Engineer: The binder covers a mostly helical patch of the cyanobacterial heterocyst frequency control protein PatD, where nonpolar side chains lie among serines and acidic residues.

The target is: MMLFDEAIYGGLRSHSESMLAQVSEPGENCAGRAELQPIFAQLQQQFQQQIVTLNLEGLEGAIASLLASLHTEMGKQIRLLGMDLMFLQTARQPETRQQRLTQIGDRLRLLISYCDAAMSIGTKEEG

The starting minibinder is: SKPKEDEALLSAAEKFLVNQGALSEEDKAEAEKLKKESPVKLRRFLIKKAKQNAPKELLAILVEHLSKVQ

Modelled complex:
Amino acid sequence: MMLFDEAIYGGLRSHSESMLAQVSEPGENCAGRAELQPIFAQLQQQFQQQIVTLNLEGLEGAIASLLASLHTEMGKQIRLLGMDLMFLQTARQPETRQQRLTQIGDRLRLLISYCDAAMSIGTKEEG
Amino acid sequence: SKPKEDEALLSAAEKFLVNQGALSEEDKAEAEKLKKESPVKLRRFLIKKAKQNAPKELLAILVEHLSKVQ
């Protein structure tokens, strides 16, 4: 069985946590959320370079299939997250902005749970 | 279906739930017992535990894959 480097999923998890911290900050400071786009770019790069390229052929078929499903769901949430960030930039009303921030937070928490699942599943069994 | 793949999937699901703190020591003992009795019984038990402890989106993924266990 091939061991995955847990840092592959850990990196994505870490970027997701950093964004979640920005979204969860109290107040309406737009300058405090200016860092969301740079962190998101890093998150996208991590996914595309480290996870999309991962070779699953060395794994048991059922495990490979499960991980592939998780990777697909990660990609979906990252795409939707990018759209939410774009809409956040154009939203002027506080209520609309808060709705976008809440949705962004929900997607980030889901991404974190997918990373945790993938790391648990991809860890080599000690015996 | 393939018994080795079913076993690997069930083991992965159990490992995930253990790492999430979702299985008590009694739950782990029950899982071992069910593993010897029937993969279908173990599947049902793990789905039950996942329902209590996983986000609905992740649960849907797990259920889809576990439903193929014979």

How do they meet?

Analyst: Through the binder's helices 1 and 4. Every structure and binding effect here is a prediction, and nothing is measured. Each step changes the binder and is compared with the current lead, the best design so far.

Engineer: Take I to Q at position 61, in helix 4. The isoleucine rests against target L70, E73 and Y114.

Analyst: That is expected to hurt badly, and no reliable binding pose emerges. A polar amide probably suits the leucine and aromatic ring less well than a hydrocarbon does. I61 stays.

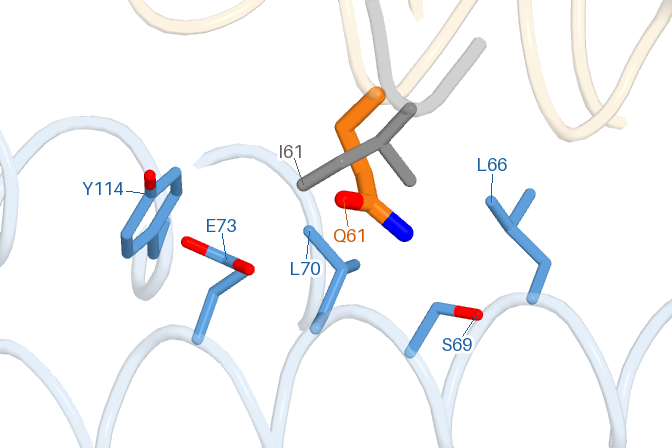
I to Q at position 61, overlaid on the earlier pose, with the old side chain gray, the new orange, and target residues including L70, E73 and Y114 blue. These views use one predicted model apiece and draw its polar contacts as dashes; the discussion ignores those that don't recur across predictions.

Engineer: What about K to Q at position 15, E to G at 57 and H to F at 65? K15 grazes the target around S120, E57 meets target L110, and H65 lies against target S65, L66 and S69, hydrogen bonding to the last.

Analyst: Together they are predicted to be strongly deleterious, leaving the pose uncertain. Phenylalanine cannot make that hydrogen bond, although the other changes may share the blame.

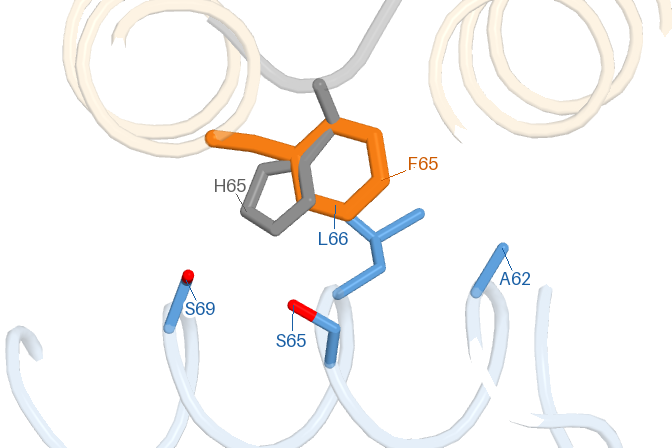
H to F at position 65, beside target S65, L66 and S69.

Engineer: And L to A at position 59, a helix 4 residue without lasting target contact?

Analyst: This is expected to help, and it becomes the current lead. A59 also stays off the target. Binder N19 gains target D116 but loses its hydrogen bond to S120, while binder F16 and L58 lose target S120 and A117, respectively. These shifts don't explain the gain.

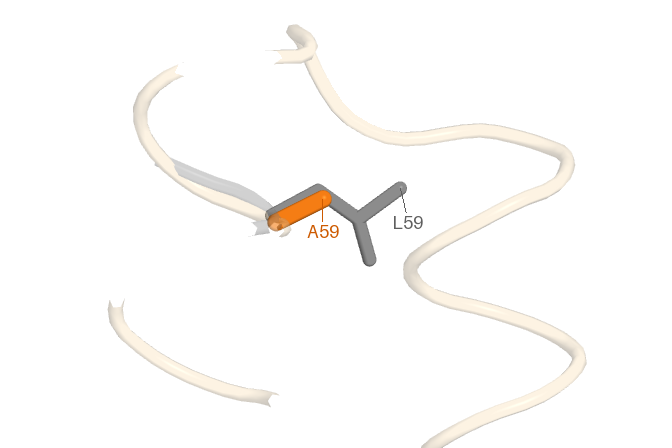
L to A at position 59, with no target residue near enough to draw.

Engineer: How does Q to N at position 20 fare? This helix 1 glutamine brushes target S113 and A117.

Analyst: It is predicted to be deleterious, so Q20 remains. Asparagine brushes only target S113, and binder N19 loses target D116. The shorter side chain may lack the reach.

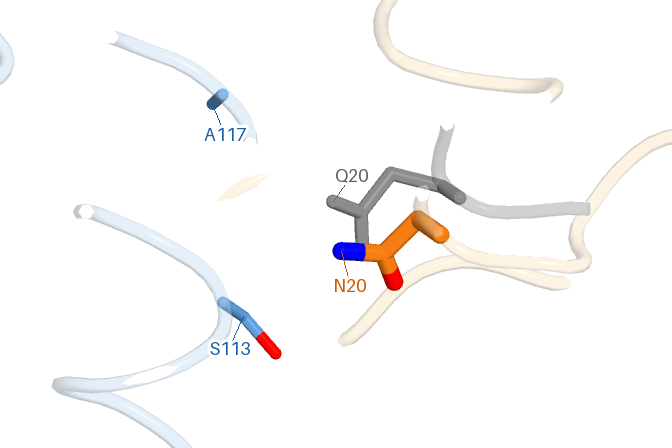
Q to N at position 20, with target S113 and A117.

Engineer: Consider N to K at position 53, in helix 3, with E to G at 57 and E to K at 64, in helix 4. Only E57 has a steady partner, target L110.

Analyst: The set is predicted to be neutral and isn't kept. G57 skims target Y114 and K64 skims target S69, while binder F16 gains target L66 and binder I61 gains target S69. Those gains might offset losing L110.

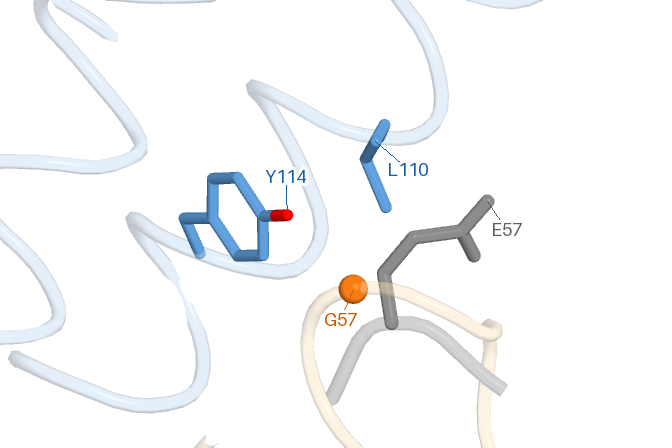
E to G at position 57, near target L110 and Y114.

Engineer: Next come L to V at position 9, A to V at 54 and H to N at 65. L9 in helix 1 touches target A62, A54 sits in a loop off the interface, and H65 bonds to target S69.

Analyst: They are expected to hurt greatly, and the binder has no dependable placement. Shortening two contact residues could loosen both helices' hold, but this step doesn't separate the causes.

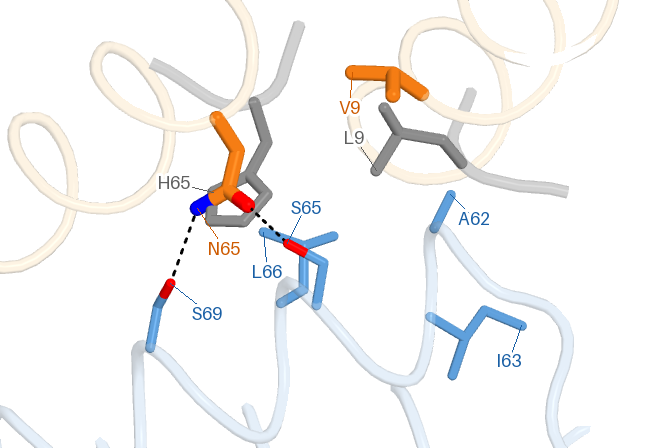
H to N at position 65 and L to V at position 9, with target A62, L66 and S69.

Engineer: What of N to H at position 19, where helix 1 meets target D116 and S120?

Analyst: That is predicted to be highly deleterious. Histidine keeps only target D116, so perhaps the ring fits less well beside the serine.

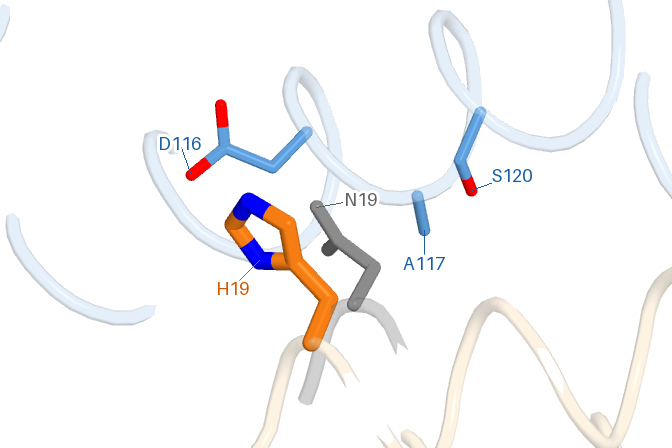
N to H at position 19, beside target D116 and S120.

Engineer: And N to Y at position 19, starting from those same contacts?

Analyst: It too is expected to hurt badly, and N19 stays. Tyrosine touches target D116 without S120. Binder I61 gains target Y114, and binder E5 is no longer close to target E60. Those shifts look harmless, so the contacts explain little.

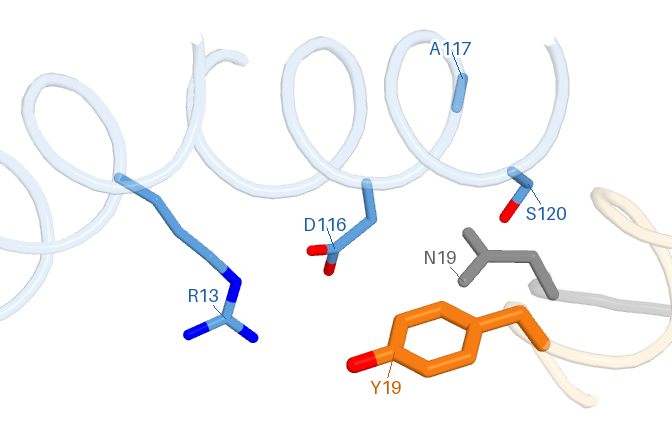
N to Y at position 19, among target R13, D116 and S120.

Engineer: How about A to D at position 12? That helix 1 alanine sits against target I121.

Analyst: The change is predicted to be severely deleterious, with no trustworthy pose. Pressing a charge against isoleucine probably strips away its water without compensation.

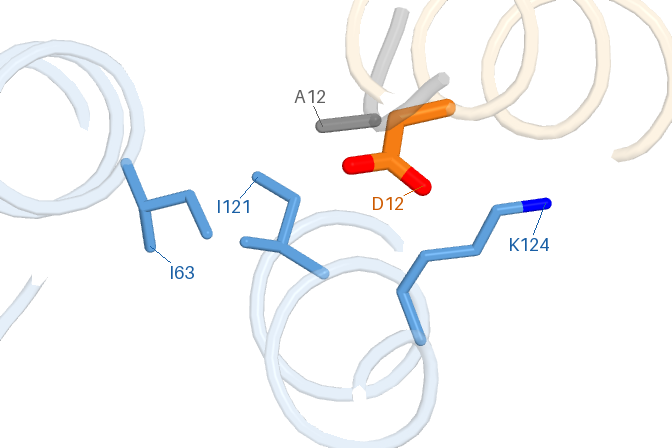
A to D at position 12, with target I63, I121 and K124.

Engineer: Now E to D at position 5, L to K at 9 and L to F at 58. E5 lies near the like charge of target E60, L9 touches target A62, and L58 meets target S113 and Y114.

Analyst: This combination is expected to hurt a great deal, and its pose is unresolved. Charge at 9 or bulk at 58 could be responsible, as could the shorter acid.

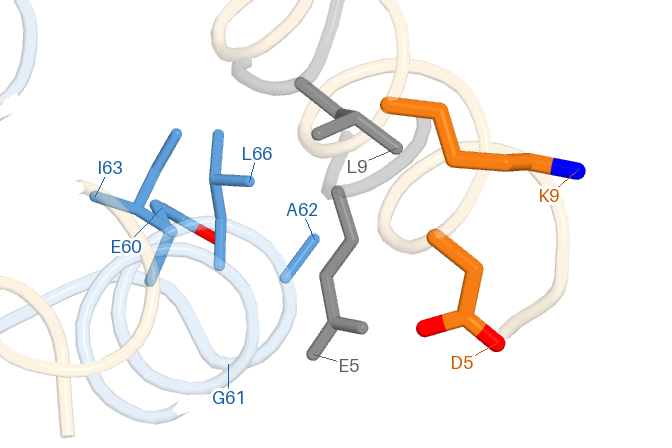
L to K at position 9 and E to D at position 5, overlaid on the earlier pose near target E60, A62 and I63.

Engineer: What about K to N at position 4, E to K at 5 and E to I at 57? The first two, in helix 1, lie near target E60, and E57 contacts target L110.

Analyst: They are predicted to be strongly deleterious. No convincing pose results, even though lysine might attract target E60, and the cause is unclear.

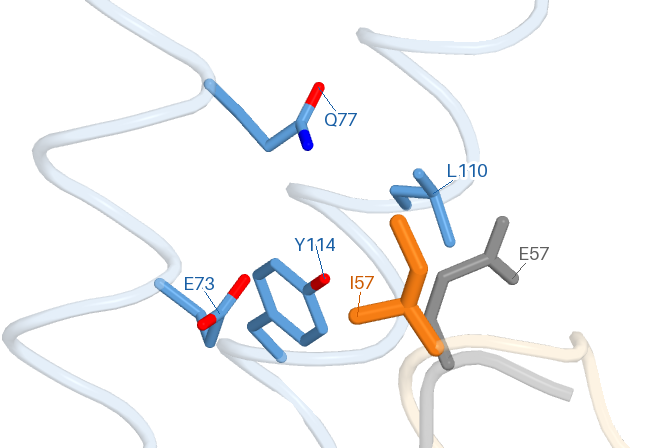
E to I at position 57, with target E73, L110 and Y114.

Engineer: And I to D at position 61? In the current lead, the isoleucine leans on target E73.

Analyst: Aspartate is expected to hurt severely, leaving no reliable pose. It may repel target E73, but uncharged glutamine also fares poorly, so lost nonpolar packing is the likelier shared cause.

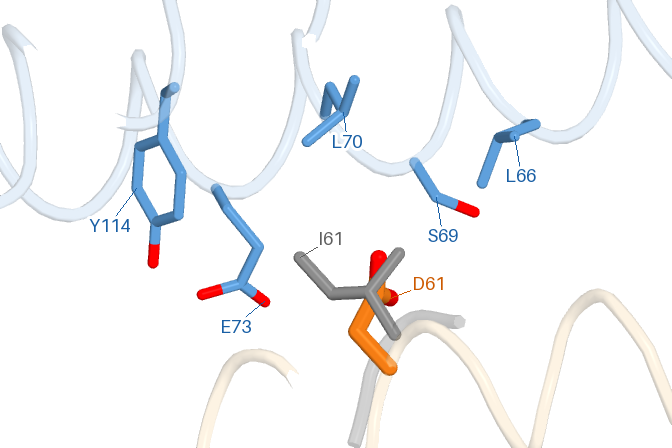
I to D at position 61, overlaid on the earlier pose beside target L70, E73 and Y114.

Engineer: What happens with L to G at position 9, the residue against target A62?

Analyst: It is predicted to be very deleterious, and the placement becomes uncertain. Glycine removes the side chain and tends to destabilize helices, and either could matter. The current lead stands.

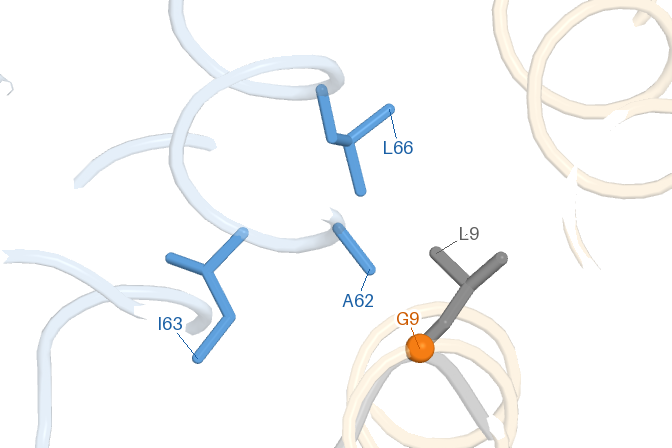
L to G at position 9, near target A62, I63 and L66.

Engineer: Then E to N at position 5, where the glutamate neighbors negatively charged target E60?

Analyst: That is expected to hurt considerably. Asparagine only grazes target E60, G61 and A62. The contacts don't account for the loss, though asparagine's weaker preference for helices might contribute.

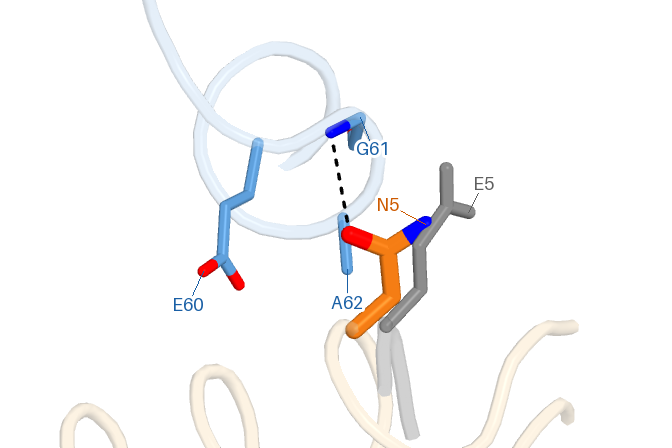
E to N at position 5, with target E60, G61 and A62.

Engineer: Take A to I at position 8, F to I at 16 and N to Y at 19, all in helix 1. A8 touches target I63, F16 meets target L70, A117 and I121, and N19 meets target D116 and S120.

Analyst: The trio is predicted to be beneficial and joins A59 in the current lead. I8 reaches target E60 as well as I63, I16 keeps target A117 and I121, and Y19 keeps target D116. Binder I61 gains target Y114. Fuller packing at 8 may contribute, but no single change can be credited. Tyrosine alone fares badly, so its effect seems to depend on its neighbors.

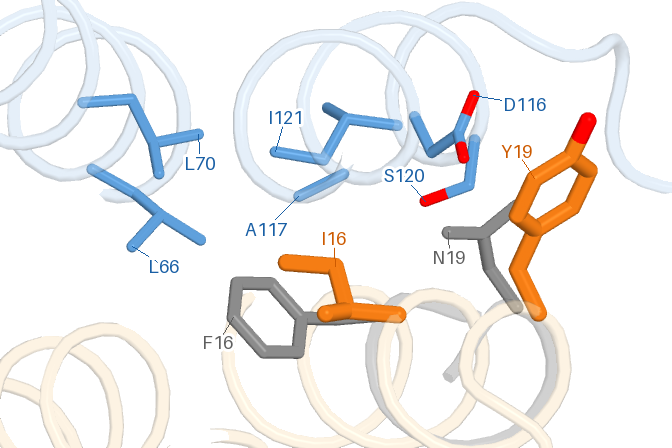
F to I at position 16 and N to Y at position 19, with target D116, A117 and I121.

Engineer: From those contacts, what about I to K at position 8, I to F at 16 and Y to N at 19?

Analyst: That is expected to hurt sharply, so it isn't kept. K8 forms a salt bridge with target E60 but loses I63. F16 regains target L70, N19 touches target D116, and binder Q20 loses a hydrogen bond to the backbone of target S113. Only K8 distinguishes this from the previous lead, suggesting that the salt bridge is a poor substitute for nonpolar packing.

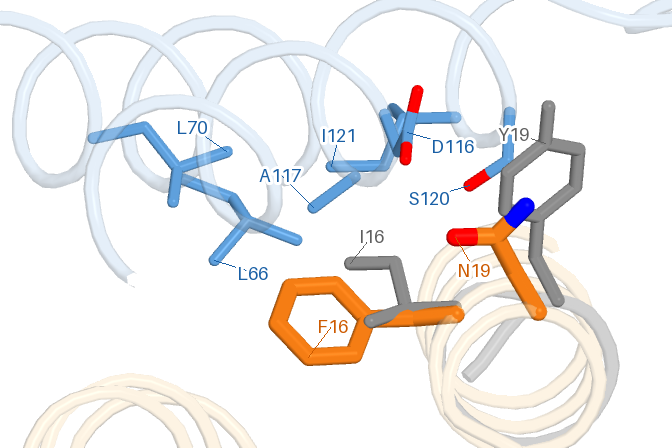
I to F at position 16 and Y to N at position 19, with target L70, D116 and I121.

Engineer: How does Q to N at position 20 fare now, with the glutamine bonded to the backbone of target S113?

Analyst: Again it is predicted to be deleterious. Asparagine still hydrogen bonds to target S113, so glutamine's extra length may simply give better geometry.

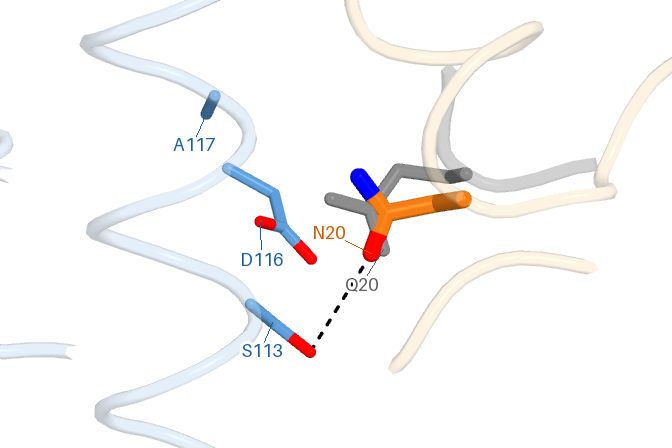
Q to N at position 20, near target S113, D116 and A117.

Engineer: And E to F at position 57, where helix 4 rests on target L110?

Analyst: Phenylalanine is expected to hurt greatly. It keeps that contact, and binder I61 gains target L70, so the contacts leave the loss unexplained. E57 stays.

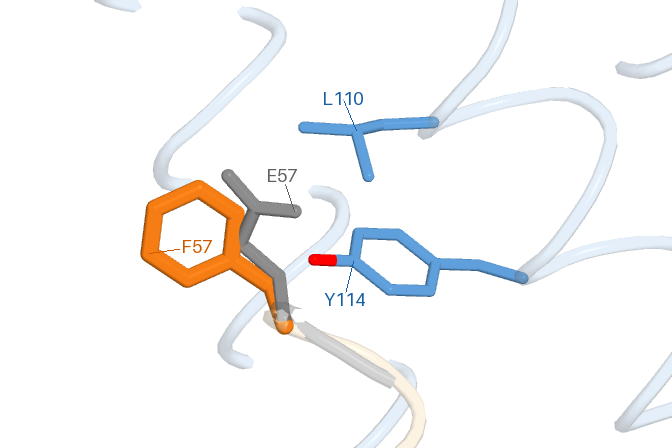
E to F at position 57, beside target L110 and Y114.

Engineer: Which design ranks highest overall?

Analyst: The one carrying I8, I16, Y19 and A59. It is predicted to be far better than the start, with a confidently modelled interface.

Its sequence is: SKPKEDEILLSAAEKILVYQGALSEEDKAEAEKLKKESPVKLRRFLIKKAKQNAPKELAAILVEHLSKVQ

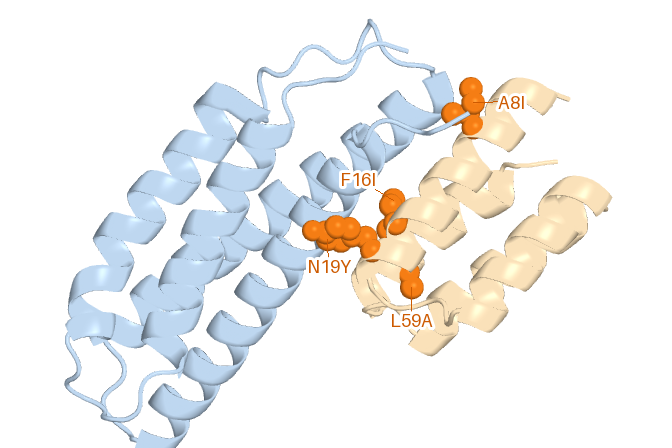
The whole final complex, with the target pale blue, the binder pale orange and side chains that differ from the start as orange spheres.

Engineer: So what does PatD want from a binder?

Analyst: On helix 1, the predictions favor nonpolar side chains: I8 against target I63, leucine at 9, alanine at 12, and I16 against target A117 and I121. I8, I16 and Y19, which meets target D116, are supported only as a set. Glutamine at 20 supplies an amide that reaches the backbone of target S113.

On helix 4, they favor nonpolar L58 and I61 around target Y114. E57 stays against target L110, and H65 both packs and hydrogen bonds at target S69, although positions 58 and 65 are never changed alone.

They disfavor polar residues at 61, aspartate at 12, lysine at 8, glycine at 9, asparagine at 5 or 20, phenylalanine at 57, and a ring introduced by itself at 19.